Side-chain replacements in a minibinder against a Dissulfurispira thermophila protein

The starting design was a 67-residue minibinder that laid two helices and a loop against its target, the polymerase beta nucleotidyltransferase domain-containing protein of Dissulfurispira thermophila. All structures and binding changes described here were computed, and none was checked by measurement.

Target sequence: MPDKVDIFRHMKDNLSSAEIPAEIVAVYLYGSALEGRLRGDSDIDIAILPSPNVAEDDVLRLISIMEDIVTKKAKEIGLNNKVSVFNLKGRLVSVLLQYSVISNGSLIYELQQLRPYRRAFENYVKSEYFDFIPYYRELTEIRHGKAEV

Starting binder sequence: MITRKEMRELFKKAFEEFKKHPSNLEKFEKAMNKYMAISARLLSDDEEVDEADYQAFLAAVEAVVKQ

Folding the sequences together gives this model.
Amino acid sequence: MPDKVDIFRHMKDNLSSAEIPAEIVAVYLYGSALEGRLRGDSDIDIAILPSPNVAEDDVLRLISIMEDIVTKKAKEIGLNNKVSVFNLKGRLVSVLLQYSVISNGSLIYELQQLRPYRRAFENYVKSEYFDFIPYYRELTEIRHGKAEV
Amino acid sequence: MITRKEMRELFKKAFEEFKKHPSNLEKFEKAMNKYMAISARLLSDDEEVDEADYQAFLAAVEAVVKQ
């Protein structure tokens, strides 16, 4: 499949601290683009981890900047897909979504000075996910099995 | 105020009450969703939960346990 440029490698090789706002600790690629199954109607799915000092309202500006950056990088390899960026620490983001991004996605950029913060974030998300998953599984069985109490 | 660790213990108690009365599935789901969203904003067990978040979570837990 040499006729498709690997968007993961392109992004990883071409995102740098010169372009990325200093308030962004990490950027992840996830979803269909990561697995080489990007369709013309699919989004390029991006998640960002902002630094701990950034207020949520300020993150909206960072999202817009990242959308522009990733859109330009995608166009460099012939992709015009819509770019979807979200804040991993956003008010509506659950631990399940956080875990999916860090487990199934790939890190395409990190601010090296804050690598310990990123690692702590990932470790906390994994720990919380594994503490929570037994309850989620039991709830799912009750819902599908018509709750045998 | 409550920490993430203490909030998790309240969640566990709500789950045990829900198992006694499974007709409360939708109420328990609401409490679970609030727990997950609040926990996602924290970075450690010792971090205190925002007061508005705690009150919303507590209200959801009470709806499960009061039957």
């Amino acid at each position: 499949m040499p006729d498709k440029v690997d968007i993961f490698r392109h992004m990883k090789d071409n995102l740098s601290s010169a372009e990325i706002p200093a308030e962004i600790v990490a950027v992840y690629l996830y979803g269909s683009a990561l697995e080489g199954r990007l369709r013309g109607d699919s989004d390029i799915d991006i998640a960002i981890l902002p630094s701990p000092n950034v207020a949520e309202d300020d993150v909206l500006r960072l999202i817009s900047i990242m959308e522009d950056i990733v859109t330009k990088k995608a166009k460099e390899i012939g992709l015009n897909n819509k770019v979807s960026v979200f804040n991993l620490k956003g008010r509506l983001v659950s631990v399940l979504l956080q875990y999916s991004v860090i487990s199934n996605g790939s890190l395409i950029y990190e601010l090296q000075q804050l690598r310990p913060y990123r690692r702590a974030f990932e470790n906390y998300v994994k720990s919380e996910y594994f503490d929570f998953i037994p309850y989620y599984r039991e709830l799912t069985e009750i819902r599908h099995g018509k709750a045998e109490v | 105020m409550i920490t993430r660790k203490e909030m998790r213990e309240l969640f566990k108690k709500a789950f045990e009450e829900f198992k006694k009365h499974p007709s409360n599935l939708e109420k328990f789901e609401k409490a679970m969703n609030k727990y997950m969203a609040i926990s996602a904003r924290l970075l450690s067990d010792d971090e205190e939960v925002d007061e508005a978040d705690y009150q919303a979570f507590l209200a959801a837990v009470e709806a499960v346990v009061k039957q």

Phe11, Phe15 and Phe18 in binder helix 1, with Leu25, Phe28, Met32 and Met36 in helix 2, covered a hydrophobic stretch of the target formed by Phe132, Tyr135, Tyr136, Leu139 and Ile142. Binder Arg4, Arg8 and Glu29 made salt bridges with target Glu128, Asp131 and Arg143, respectively. The end of helix 2 met the target region from Lys89 to Gln98, and the following binder loop reached target Tyr117, Phe121 and Tyr124. Each candidate was built from and compared with the reference, the best design up to that point.

1. Ala37Leu was predicted to strengthen the interaction with the target. This alanine in helix 2 had only grazed target Val93, whereas leucine rested against Leu92 and Ser94 in the same target loop. The longer hydrophobic side chain probably covered surface that a methyl group could not reach. The candidate became the reference.

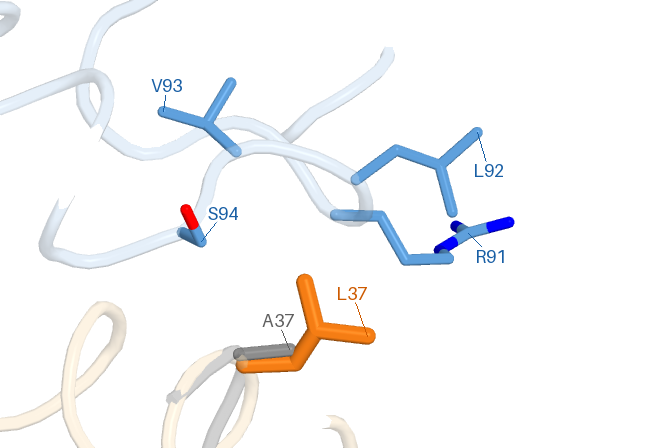
Ala37Leu beside target Leu92, Val93 and Ser94, with the old side chain in gray, the new one in orange and target residues in blue. Each close-up shows one of several predicted models, with close polar atoms joined by dashes; the text goes by what most predictions agree on, which may be fewer bonds.

2. Phe28Met, Ala40Leu and Arg41Ala together destabilized the modelled complex. Met28 still touched target Leu139, but Leu40 lacked alanine's backbone hydrogen bonds to target Lys89 and Gln98, and Ala41 no longer reached target Arg91. Binder Met36 and Leu37 also lost some packing. No single replacement could be blamed, and the set was dropped.

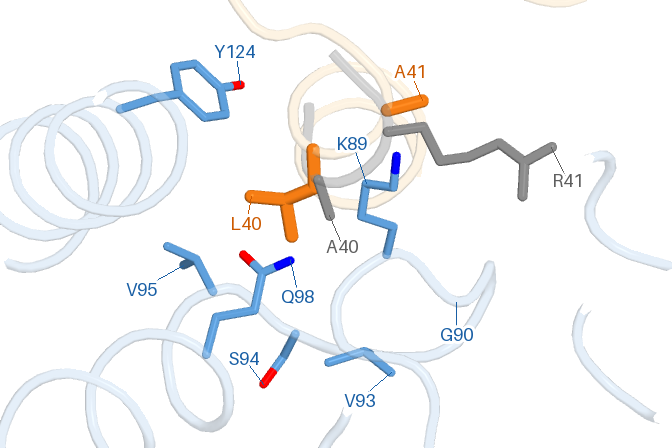
Ala40Leu and Arg41Ala with target Lys89, Ser94, Val95 and Gln98.

3. With Ala40Gly set against the reference, the advantage in predicted binding went to the reference. Glycine, near the end of helix 2, kept the backbone hydrogen bond to target Gln98 but lost the one to Lys89, along with the packing against Ser94 and Val95. Alanine's methyl group probably both filled a small space and steadied the helix.

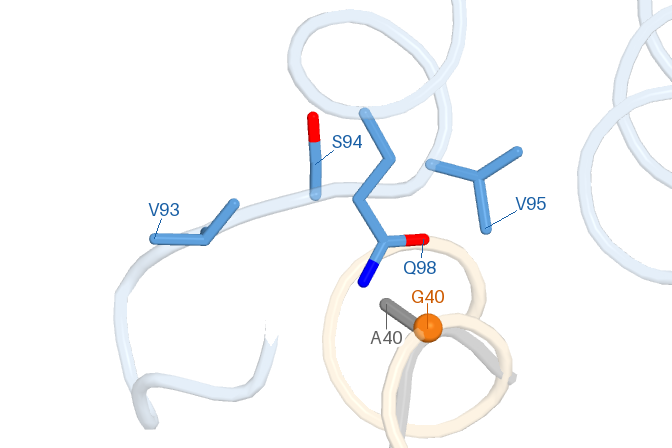
Ala40Gly with target Ser94, Val95 and Gln98.

4. When Leu42Tyr was applied, predicted binding went up. Either residue at this loop position bonded to target Lys89 through its backbone, so the side chain's contacts did not explain the gain. Elsewhere, binder Met36 gained a backbone hydrogen bond with target Val95, and binder Arg4 lost its packing against target Glu128. Tyr42 was carried forward.

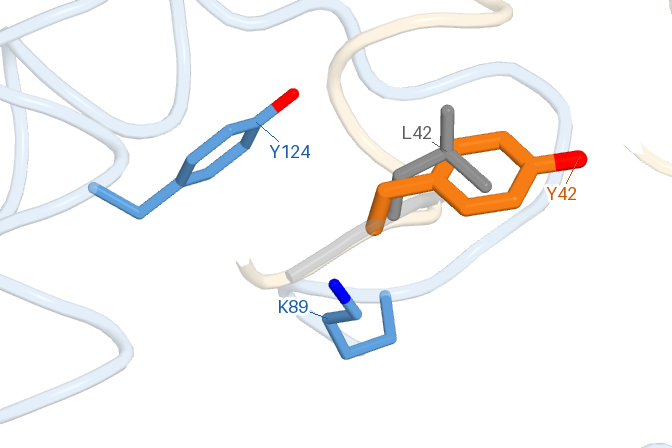
Leu42Tyr with target Lys89 and Tyr124.

5. Ser39Arg was predicted to weaken the interaction greatly. Serine in helix 2 had sat close enough to target Tyr124 to make a backbone hydrogen bond. The candidate could not be placed reliably, so its contacts were unknown, although a long, charged side chain may simply have lacked room. Ser39 was retained.

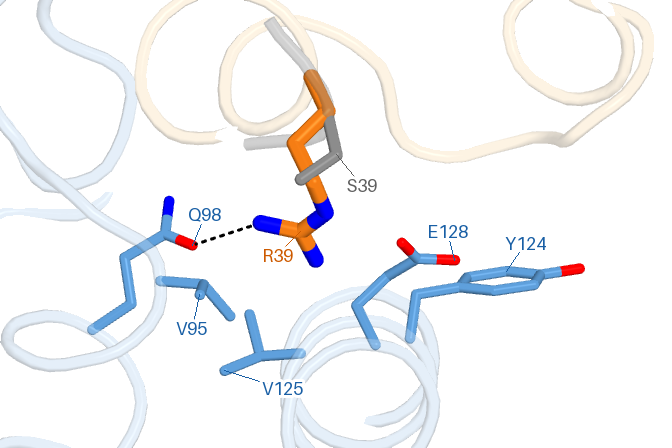
Ser39Arg with target Gln98, Tyr124 and Glu128.

6. Arg41Trp strongly destabilized the computed complex and was discarded. Arginine at the end of helix 2 had lain near the like charge of target Arg91, and tryptophan packed against that residue instead. Trading an apparent repulsion for packing would ordinarily seem favorable, and these contacts did not account for the loss.

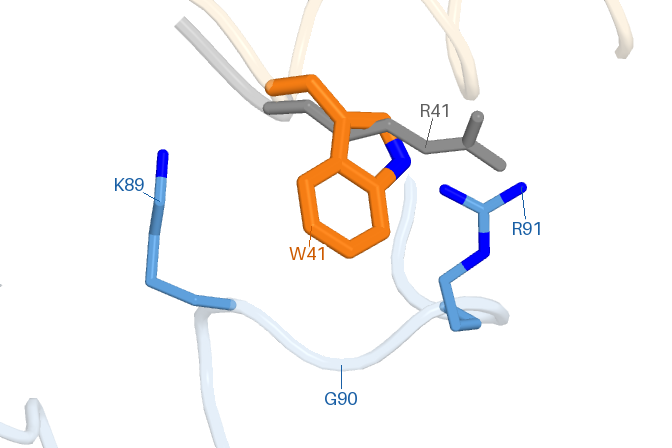
Arg41Trp with target Lys89, Gly90 and Arg91.

7. Between Ala40Val and the reference, predicted binding favored the reference by a wide margin. Alanine had nestled against target Ser94 and Val95 while its backbone bonded to Lys89 and Gln98. No dependable arrangement emerged for valine. Taken with the glycine result, this suggested a site that suited a methyl group but was too tight for a branched side chain.

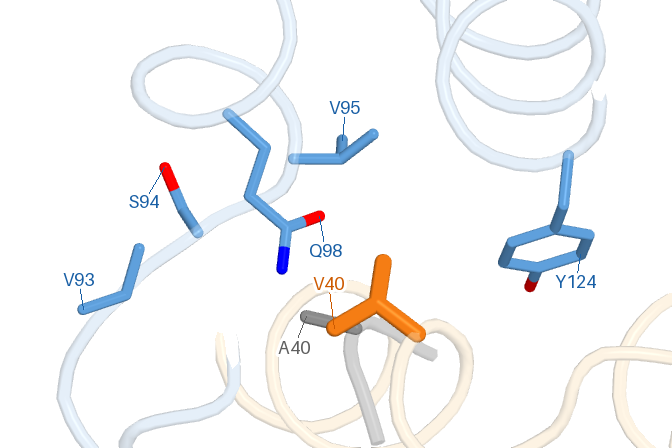
Ala40Val with target Ser94, Val95 and Gln98.

8. With Lys12Ser, predicted binding fell sharply. Lysine in helix 1 had lain against target Tyr135, and the candidate's position on the target was uncertain. Serine offered neither lysine's reach nor its positive charge, which may have mattered on a target helix bearing acidic residues. The reference stood.

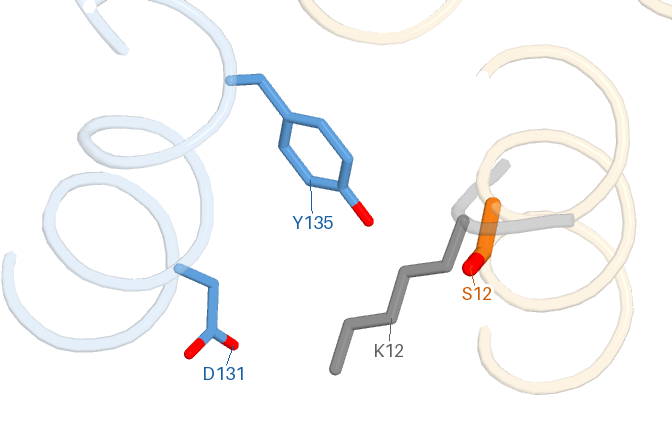
Lys12Ser with target Asp131 and Tyr135.

9. Lys19Ala greatly weakened the modelled interaction. Lysine in helix 1 had formed a salt bridge with target Glu138, whereas alanine made no lasting contact. Loss of that charge pair was the likely cause, and new packing of binder Pro22 against target Ile142 did not compensate. Lys19 was kept.

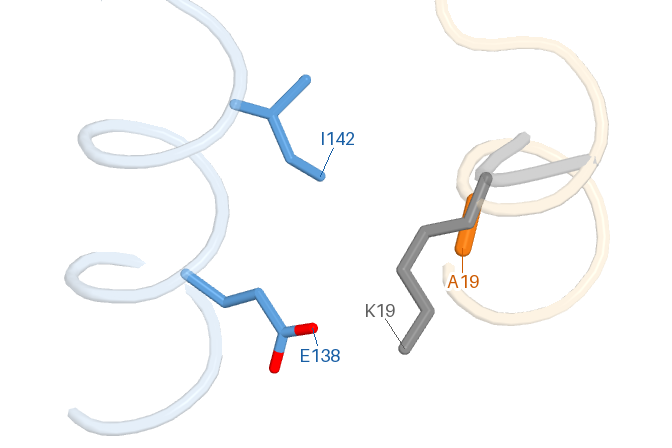
Lys19Ala with target Glu138 and Ile142.

10. Phe28Met, now tried alone, was predicted to stabilize the complex, and it entered the reference. Both side chains touched target Leu139, while binder Met32 gained packing against target Tyr135 and binder Arg41 a backbone hydrogen bond to target Lys89. Removing the rigid ring may have let helix 2 settle better. The loss in candidate 2 therefore probably arose at position 40, 41 or both.

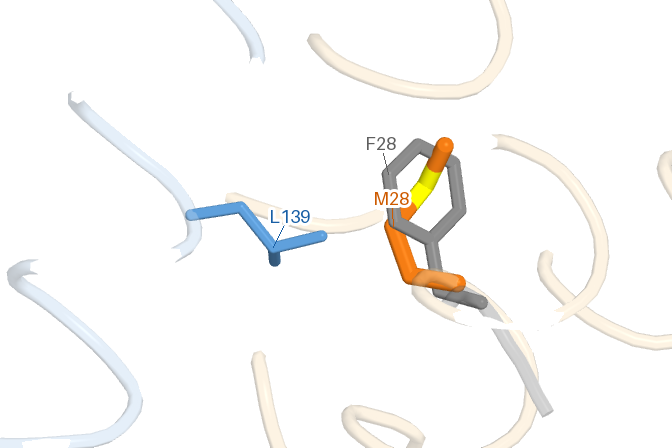
Phe28Met with target Leu139.

11. In the comparison of Phe18Lys with the reference, the reference held a large predicted advantage. Phenylalanine in helix 1 had covered target Leu139 and Ile142, and lysine engaged neither, presumably because its charge suited that nonpolar patch poorly. Farther away, binder Arg4 lost its bonds to target Tyr124 and Glu128.

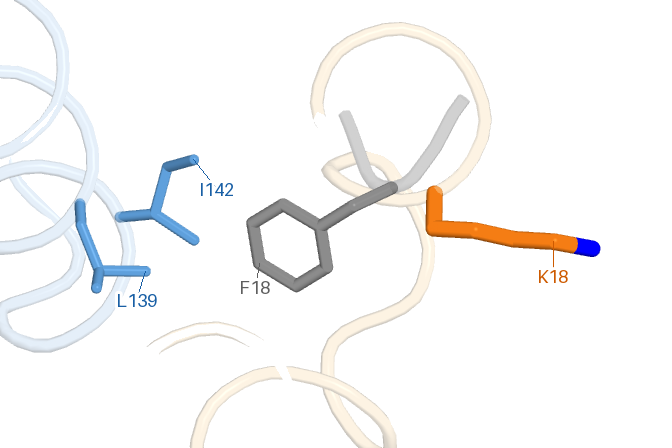
Phe18Lys with target Leu139 and Ile142.

12. When Arg4Ala was introduced, predicted binding stayed about flat. Arginine near the start of helix 1 had made a hydrogen bond to target Tyr124 and a salt bridge with Glu128, while alanine only brushed Tyr124. Those polar contacts apparently added little, perhaps because water competed for them. The reference was unchanged.

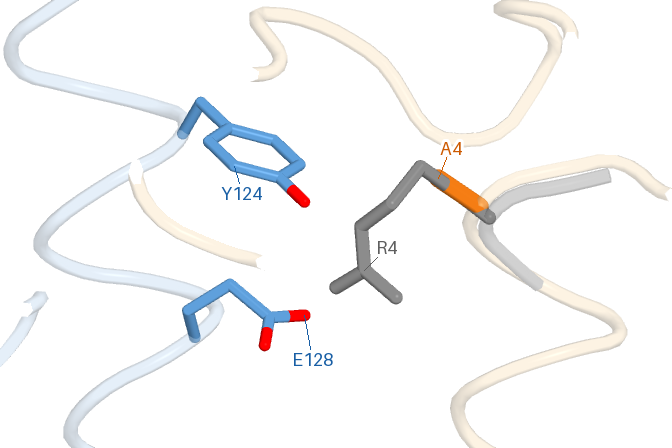
Arg4Ala with target Tyr124 and Glu128.

13. Lys12Leu was predicted to weaken the interaction severely and was not adopted. Leucine preserved the packing against target Tyr135, but binder Phe11 lost contact with that ring, and binder Arg4 and Ser39 lost hydrogen bonds to target Tyr124. Since serine had also fared badly, the position seemed to need lysine's charge or slender shape.

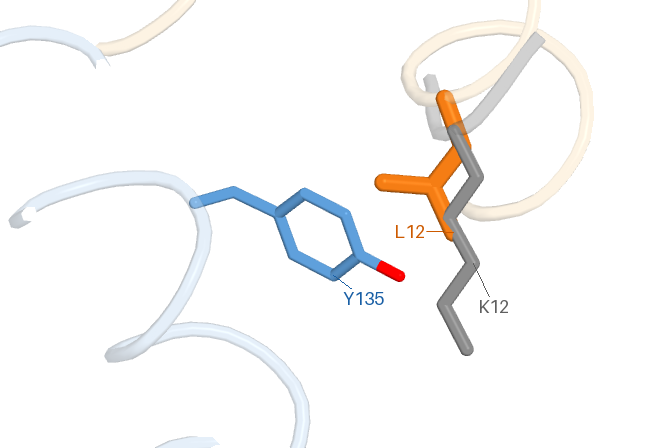
Lys12Leu with target Tyr135.

14. Arg4Lys, Ala31Leu and Leu43Asn jointly stabilized the modelled complex, and all three were carried forward. Lys4 kept the salt bridge with target Glu128, and position 31 made no steady target contact before or after. In the loop, Asn43 exchanged packing against target Tyr117 and Ala120 for hydrogen bonds to Lys89 and Tyr117, while staying against Phe121. Binder Arg8 and Asp45 gained hydrogen bonds to target Tyr124 as binder Ser39 lost its own. An amide plausibly suited the polar groups near position 43, but its contribution was not isolated.

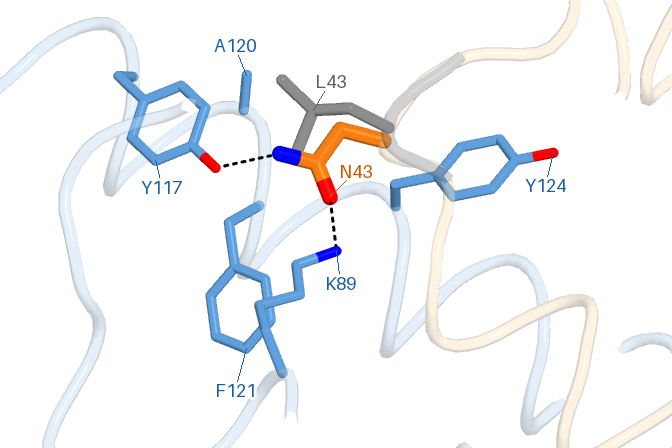
Leu43Asn with target Lys89, Tyr117, Ala120 and Phe121.

15. Met28Ala and the reference roughly tied in predicted binding, so methionine stayed. Alanine scarcely reached target Leu139, against which methionine had packed, while binder Pro22 and Ser39 gained hydrogen bonds to target Lys146 and Glu128, respectively. The tie suggested that the earlier gain here owed more to removing phenylalanine than to adding methionine.

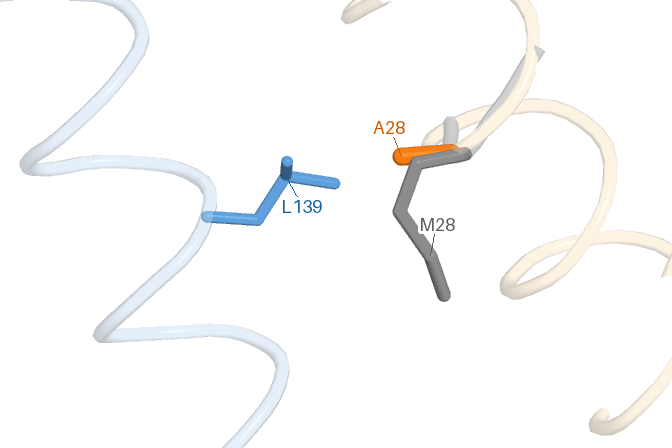
Met28Ala with target Leu139.

16. With Lys4Val, computed binding remained about level, and lysine was retained. Valine still lay against target Tyr124 but could not form the salt bridge with Glu128. As with alanine earlier, a positive charge at binder position 4 appeared dispensable.

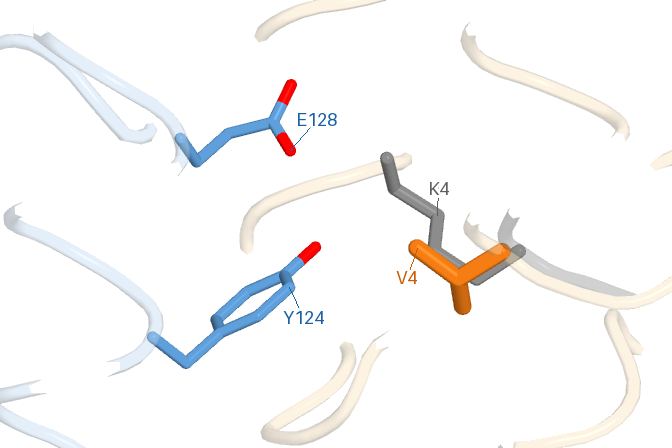
Lys4Val with target Tyr124 and Glu128.

17. Lys12Tyr, Met28Phe and Leu37Phe in combination were predicted to weaken the interaction and were dropped. Each new ring kept its predecessor's packing partners: target Tyr135, Leu139, and Leu92 to Ser94, respectively. However, target Asp131 lost its salt bridges with binder Lys12 and Arg8. Earlier candidates cast suspicion on positions 12 and 28, and the effect of Phe37 could not be separated.

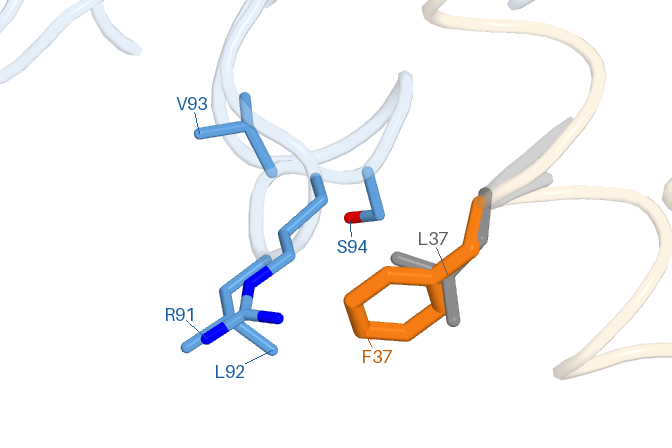
Leu37Phe with target Leu92, Val93 and Ser94.

The best design overall was candidate 14, which carried Arg4Lys, Phe28Met, Ala31Leu, Ala37Leu, Leu42Tyr and Leu43Asn. Its predicted binding was far better than that of the starting design, and its interface was modelled with confidence.

Final binder sequence: MITKKEMRELFKKAFEEFKKHPSNLEKMEKLMNKYMLISARYNSDDEEVDEADYQAFLAAVEAVVKQ

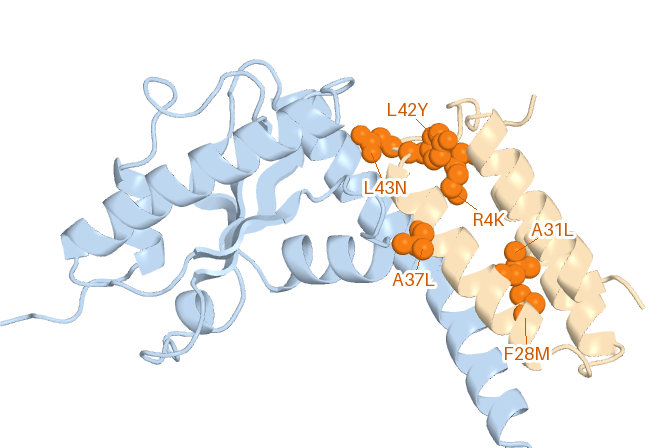
The final complex, with the target in pale blue, the binder in pale orange and side chains that differ from the start as orange spheres.

Overall, the predictions favored a hydrophobic binder face flanked by complementary charges. Binder Phe11, Phe15, Phe18, Leu25, Met32 and Met36 covered the target helix from Phe132 to Ile142, although only Phe18 among them was varied. Lysines at binder positions 12 and 19, facing target Asp131 and Glu138, were strongly preferred. Position 4 tolerated uncharged residues, and position 28 accepted methionine or alanine.

Near the target loop, the predictions favored leucine at binder position 37, a small serine at 39, alanine at 40, arginine at 41 and tyrosine at 42. A hydrogen-bonding asparagine at 43 was supported only in combination. The binder changes to avoid were lysine in place of Phe18, loss of Lys12 or Lys19, phenylalanine at 28, arginine at 39, tryptophan at 41, and glycine or a branched side chain at 40.